# Side-chain swaps in a nanobody against L antigen family member 3

Target, L antigen family member 3 from Anthoathecata (possibly a single domain): MEDKLFIYELELNVPFPTQRYAEIAYNTLRVDKEPSRGGCRKTISVNKCILTIALKAKEARVLRTASNSIFDHLSLIIETIDRFGPQVSSNS

Starting nanobody: EVQLVESGGGLVQPGGSLRLSCAASGRTSSIYAMGWFRQAPGQEREFVALIFWRSGSTDYSDSAKGRFTISRDNAKNTVYLQMNSLKPEDTGVYFCAALSISSTIPDYWGQGTQVTVSS

This is the structural model for those sequences.
């Protein structure tokens, strides 16, 4: 029996408007600083337009902290694409 | 705080090439992404190219794809825009912009460099 188990899990499936944007998010998240200092494993994959992020942790507190960091990084990536990308929408 | 200085603009004939540079200084270790925008007289500022600092992932406007290349030199904290096959409609002021990972204010902007494409 393993001495420690990663029993707390979270899976995020994030759809993007295009495969290109999903790939940008994938490449950026996998090189960004780790959301936790230990006790957590992160697996990232992309399939077509969907980015999948799987987190596993030994403690629920660690999973929550890692999850919050991932959400913050995702938000920053999306905002960067939106702010630096073509202006396609307007309120008028 | 991050300071951005553009250079490399100038006058060029249609079909020609220019390389723009944007040197970053200050708290550059927190730069998350950098990019280029341009503005022609009487027009809104428009996106040209984006690069994520650590991953090197890039994105381009439709008008830039296939002609422009954004790149970086991490040792010099500098981003480049290689512009090939230039057209008169590429004329404008080109601005460098940066987003810092540690800031809720994503905008640092340079002063701009003029690019003029005319025969």
């Amino acid at each position: 029996m393993e001495d420690k188990l990663f029993i707390y899990e979270l899976e995020l499936n994030v759809p993007f408007p295009t495969q290109r944007y999903a790939e940008i998010a994938y490449n950026t998240l996998r090189v960004d600083k780790e959301p936790s200092r230990g006790g957590c494993r992160k697996t990232i994959s992309v399939n077509k337009c969907i980015l999948t992020i799987a987190l596993k942790a030994k403690e629920a507190r660690v999973l929550r902290t890692a999850s919050n960091s991932i959400f913050d990084h995702l938000s920053l990536i999306i905002e960067t694409i939106d702010r630096f990308g073509p202006q396609v929408s307007s309120n008028s | 705080e991050v300071q951005l200085v553009e250079s490399g603009g100038g006058l060029v004939q249609p079909g020609g090439s220019l390389r723009l540079s944007c040197a970053a200084s200050g708290r550059t270790s927190s730069i998350y992404a950098m990019g280029w925008f341009r503005q022609a007289p009487g027009q809104e500022r428009e996106f040209v190219a984006l690069i994520f600092w650590r991953s090197g992932s890039t994105d381009y406007s439709d008008s830039a794809k296939g002609r422009f290349t954004i790149s970086r030199d991490n040792a010099k904290n500098t981003v480049y825009l290689q512009m090939n096959s230039l057209k008169p409609e590429d004329t404008g002021v080109y601005f460098c912009a940066a987003l810092s990972i540690s800031s809720t204010i994503p905008d640092y902007w340079g002063q701009g460099t003029q690019v003029t494409v005319s025969s």

The site was a largely helical surface of the target, with hydrophobic I24, L76, I77 and F84 among polar T28 and T80 and charged R20 and R83. Numbering is sequential along each chain and follows no antibody scheme.

All structures and effects on binding described here were computed, not measured. In each round, a script made swaps in the template, the best design so far, and they were carried forward only where stated.

## Round 1: R54Q, S55D

With R to Q at position 54 and S to D at 55, predicted affinity decreased relative to the template. In CDR2, S55 had hydrogen-bonded to target T28, while R54 grazed target D32. No reliable pose emerged, but making the loop more negative near that aspartate may have been unfavorable.

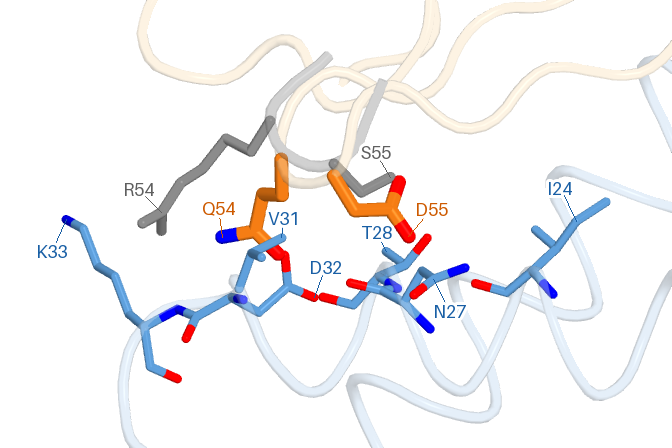
R54Q and S55D overlaid on the earlier pose near target T28 and D32, with old side chains gray, new ones orange and target residues blue. Each close-up shows one of several predicted models, with close polar atoms joined by dashes; only those that persist from model to model count as bonds in the text.

## Round 2: L50P, F52Q, R54K, S55T

Carrying L to P at position 50, F to Q at 52, R to K at 54 and S to T at 55, the binder formed a weaker predicted interaction than the template. L50 had rested on target T80 and F84, and F52 on target I24 and T80. The variant could not be placed confidently, so lost hydrophobic cover was only a possible cause.

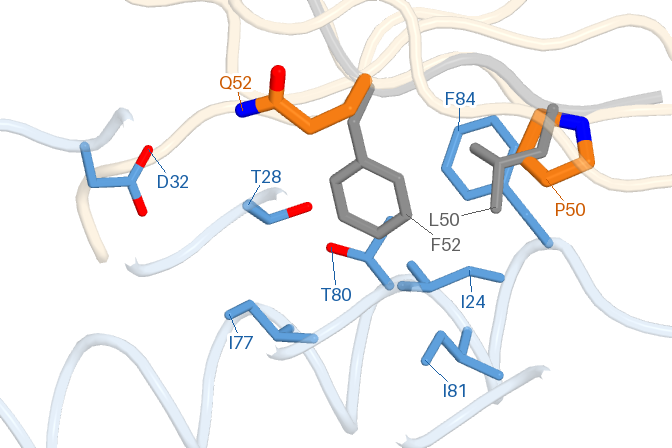
F52Q and L50P overlaid on the earlier pose near target I24, T80 and F84.

## Round 3: A33D, M34L, L50I, L99V

Swapping A to D at position 33, M to L at 34, L to I at 50 and L to V at 99 compromised predicted affinity. All the original residues had lain near target T80 or F84. The new geometry was uncertain, although a carboxylate might have been costly to bury there.

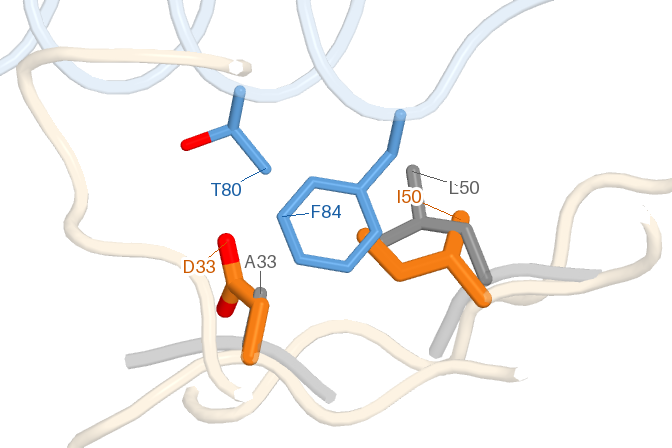
L50I and A33D overlaid on the earlier pose near target T80 and F84.

## Round 4: S55A, P106D

The variant with S to A at position 55 and P to D at 106 was predicted to bind more strongly, and became the template. A55 packed against target T28 and V31, while binder S57 took over the hydrogen bond to T28. The backbone hydrogen bond to target R20 passed from T58 to Y60. D106 brushed target R83, where proline had made no lasting contact. Either swap could have contributed.

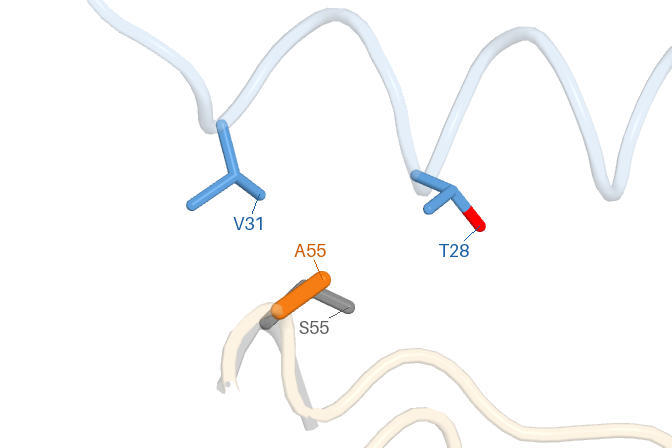
S55A beside target T28 and V31, with the old binder overlaid on the new pose.

## Round 5: S57T, I101V

Once S to T at position 57 and I to V at 101 were made, the template was outperformed in predicted binding, and both swaps were kept. T57 retained the hydrogen bond to target T28 and shifted its packing from target N27 to I24, plausibly through its added methyl group. V101 met target L76, as isoleucine had.

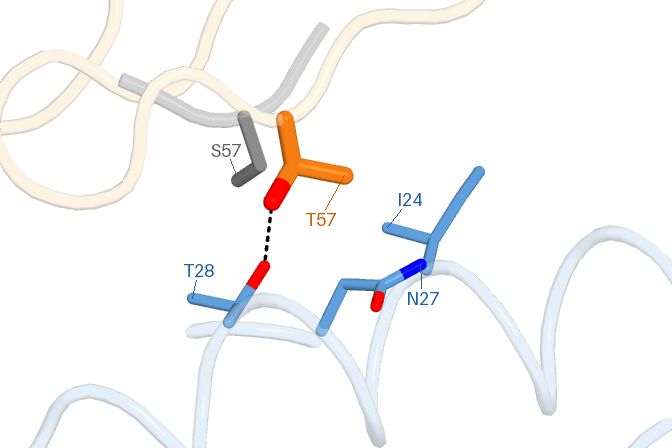
S57T beside target I24, N27 and T28.

## Round 6: Y32Q, T57Q

With Y to Q at position 32 and T to Q at 57, predicted affinity fell far below the template's. In CDR1, Y32 had hydrogen-bonded to target H73 and lain against H73, L76 and T80, of which Q32 kept only L76. Q57 left target I24 and T28 for N27. Flexible glutamine apparently replaced neither the broad ring nor the compact threonine.

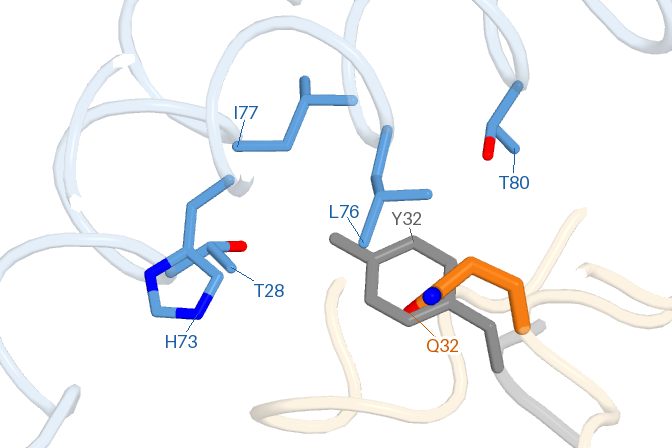
Y32Q beside target H73, L76 and T80.

## Round 7: Y32F, G35S, L50F, F52V

Carrying Y to F at position 32, G to S at 35, L to F at 50 and F to V at 52, the binder formed a weaker modelled interaction than the template. F32 preserved ring packing but lacked the hydroxyl that bonded to target H73. F52 had spanned target I24, T28, I77 and T80, whereas V52 scarcely reached T28. Extra packing by S35 and F50 apparently did not compensate.

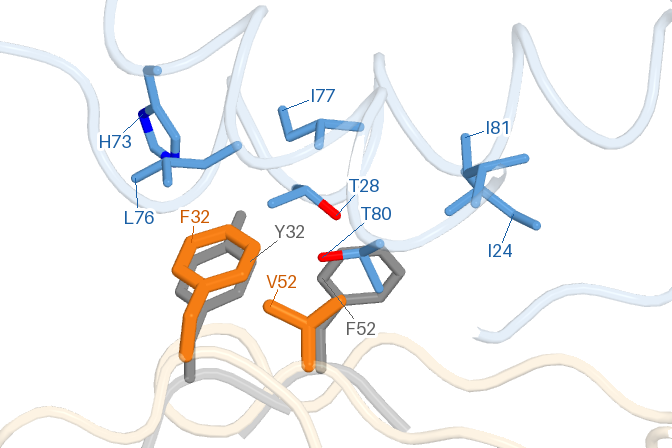
Y32F and F52V beside target T28, H73, I77 and T80.

## Round 8: A33T, F52L

Swapping A to T at position 33 and F to L at 52 severely compromised predicted affinity. Of the ring's target partners, L52 retained only T28. T33 pressed against target T80 and F84, which alanine had only grazed, and binder Y32 lost target H73. Crowding at position 33 may have compounded removal of the ring.

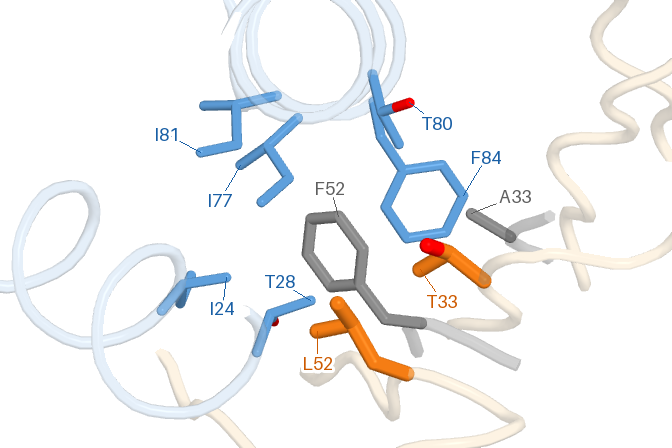
F52L and A33T beside target T28, T80 and F84.

## Round 9: A55N, D107W

The variant with A to N at position 55 and D to W at 107 was predicted to bind less strongly than the template. N55 gave up alanine's packing against target T28 and V31, and binder T57 lost its hydrogen bond. In CDR3, W107 lay against target R83 and F84 without aspartate's salt bridge to R83. Disturbance around target T28 was one plausible cause.

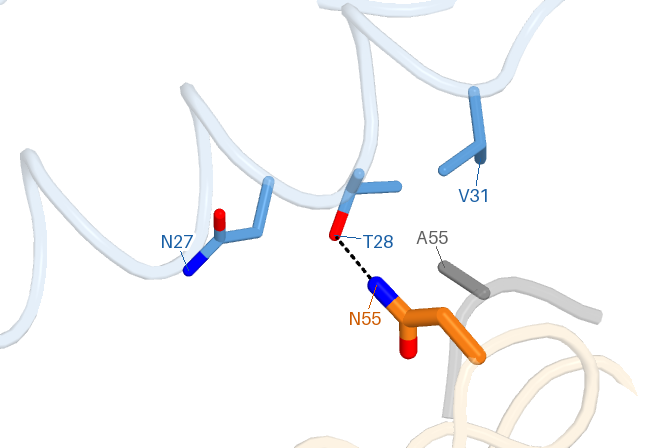
A55N beside target N27, T28 and V31.

## Round 10: F52T, L99M

After F to T at position 52 and L to M at 99, the template remained by far the better predicted binder. L99 had contacted target T80, R83 and F84. No dependable pose was obtained, but threonine was probably too small to cover the surface beneath binder F52.

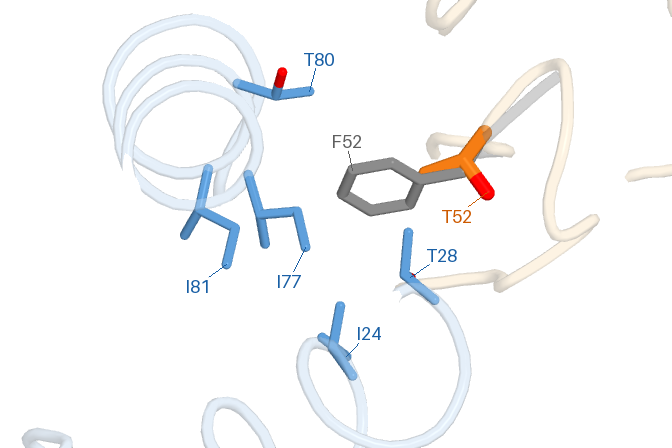
F52T overlaid on the earlier pose near target I24, T28, I77 and T80.

## Round 11: Y32M, L99F

With Y to M at position 32 and L to F at 99, computed affinity dropped sharply relative to the template. M32 touched target L76 and I77 but lost tyrosine's hold on H73 and T80. F99 added target E79, while binder A97 lost target F84. As in round 6, removing the tyrosine may have been costly.

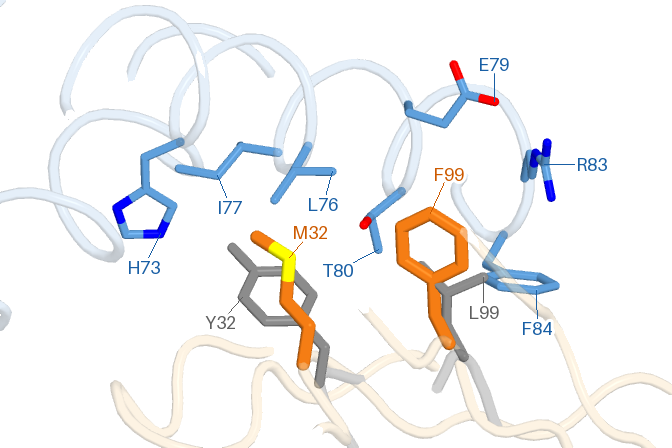
Y32M and L99F beside target H73, L76, E79 and F84.

## Round 12: L99S, D107E

Carrying L to S at position 99 and D to E at 107, the binder formed a weaker predicted interaction than the template. E107 preserved the salt bridge to target R83, but S99 kept only target F84. Binder L50 also lost target T80, and Y32 lost target H73, suggesting that leucine had supported the surrounding fit.

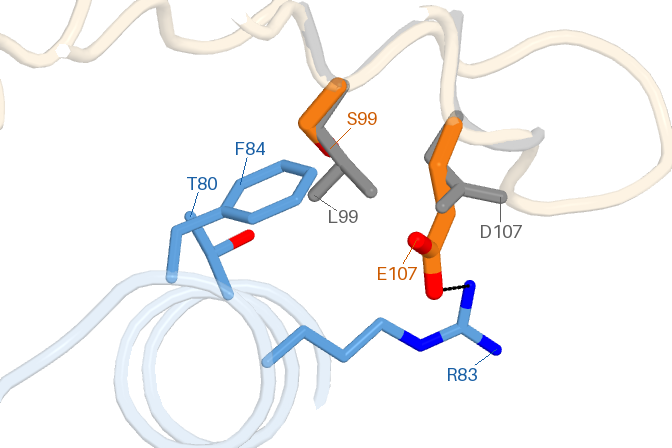
L99S and D107E beside target T80, R83 and F84.

## Round 13: L50V, R54P, T57V, D107S

Swapping L to V at position 50, R to P at 54, T to V at 57 and D to S at 107 reduced predicted affinity. V50 no longer reached target T80, and V57 could not hydrogen-bond to target T28. P54 forfeited a salt bridge to target D32, while S107 replaced the one to target R83 with a hydrogen bond. Any of these losses could have mattered.

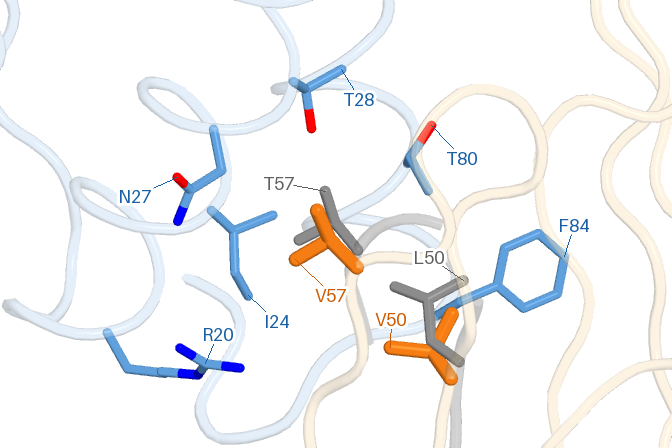
T57V and L50V beside target I24, T28, T80 and F84.

## Round 14: A33P, A55Y

The variant with A to P at position 33 and A to Y at 55 was predicted to bind far less strongly than the template. Its pose was unresolved, so contacts could not explain the result. Proline may have strained CDR1, or tyrosine may have overfilled alanine's place against target T28 and V31.

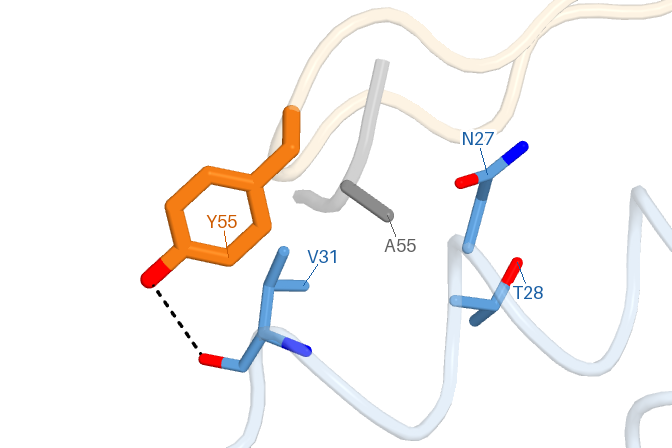
A55Y beside target N27, T28 and V31.

## Round 15: T58I, S100A, I105T, D107M

Once T to I at position 58, S to A at 100, I to T at 105 and D to M at 107 were made, the template was outperformed in predicted binding, and this variant replaced it. M107 traded the salt bridge to target R83 for packing against it and kept target F84. Flexible methionine plausibly suited both the arginine's aliphatic stem and the ring. T105 kept target E79 but lost L76, and neither I58 nor A100 made lasting contact. No individual swap could be credited.

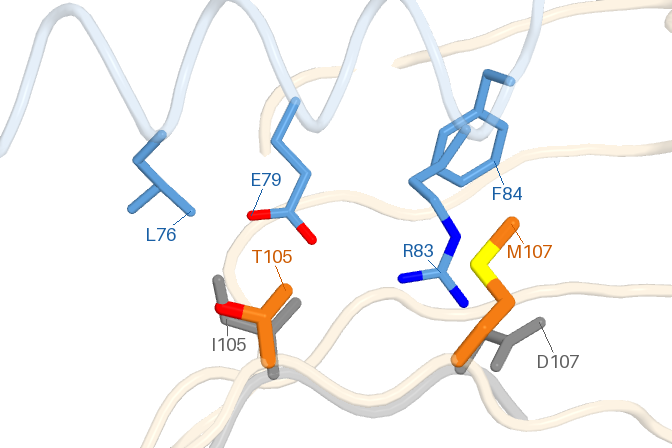
I105T and D107M beside target L76, E79, R83 and F84.

## Round 16: A55L, T57V

With A to L at position 55 and T to V at 57, predicted affinity decreased greatly relative to the template. L55 extended beyond target T28 and V31 to D32, V57 lacked the hydrogen bond to target T28, and binder F52 lost target I77. Added bulk and a missing hydroxyl may have unseated CDR2.

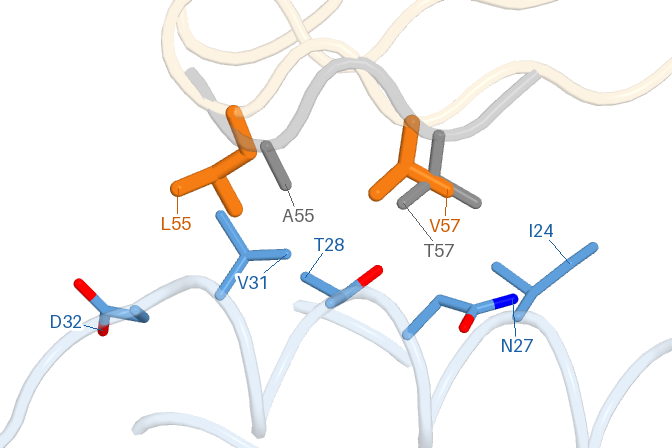
T57V and A55L beside target T28, V31 and D32.

## Round 17: T57G, V101I, T105I, D106L

Carrying T to G at position 57, V to I at 101, T to I at 105 and D to L at 106, the binder formed a much weaker predicted interaction than the template. G57 lost target I24 and T28, and binder A55 lost target V31. I101 and I105 kept target L76 and E79, respectively, and position 106 remained without steady contact, making the glycine the likeliest cause.

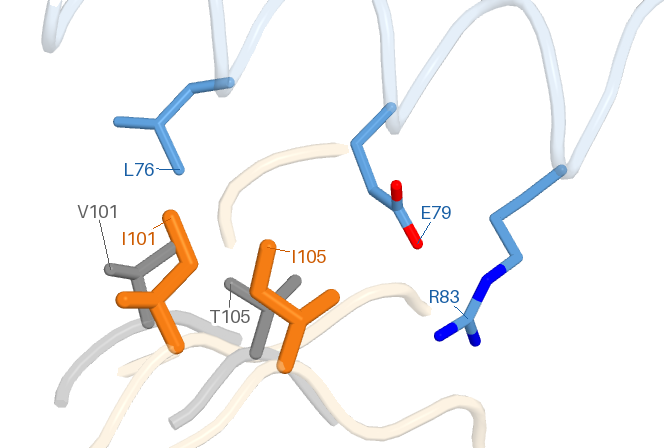
T105I and V101I beside target L76, E79 and R83.

## The resulting design and the target's preferences

The best design came from round 15 and was predicted to bind far better than the starting nanobody, with a confidently modelled interface. It carried the new residues A55, T57, I58, A100, V101, T105, D106 and M107.

Final sequence: EVQLVESGGGLVQPGGSLRLSCAASGRTSSIYAMGWFRQAPGQEREFVALIFWRAGTIDYSDSAKGRFTISRDNAKNTVYLQMNSLKPEDTGVYFCAALAVSSTTDMYWGQGTQVTVSS

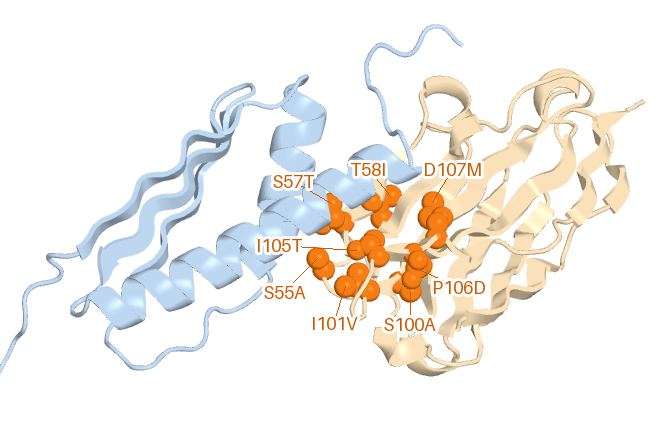
The final complex, with the target pale blue, the binder pale orange and side chains differing from the start as orange spheres.

The predictions favored aromatic residues at binder positions 32 and 52: tyrosine to hydrogen-bond to target H73 while covering L76 and T80, and phenylalanine to span target I24, T28, I77 and T80. Near target T28, they favored a small alanine at 55 and a threonine at 57 offering both hydroxyl and methyl groups. Nonpolar binder residues F37, F47, L50, A97 and M107 surrounded target F84, L99 covered target T80 and R83, and binder D59 and the Y60 backbone held target R20.

The predictions disfavored variants that replaced Y32, F52, L50 or L99, enlarged positions 33 or 55, or removed the hydroxyl at 57. Because swaps were always made in combination, these positional preferences remain inferences.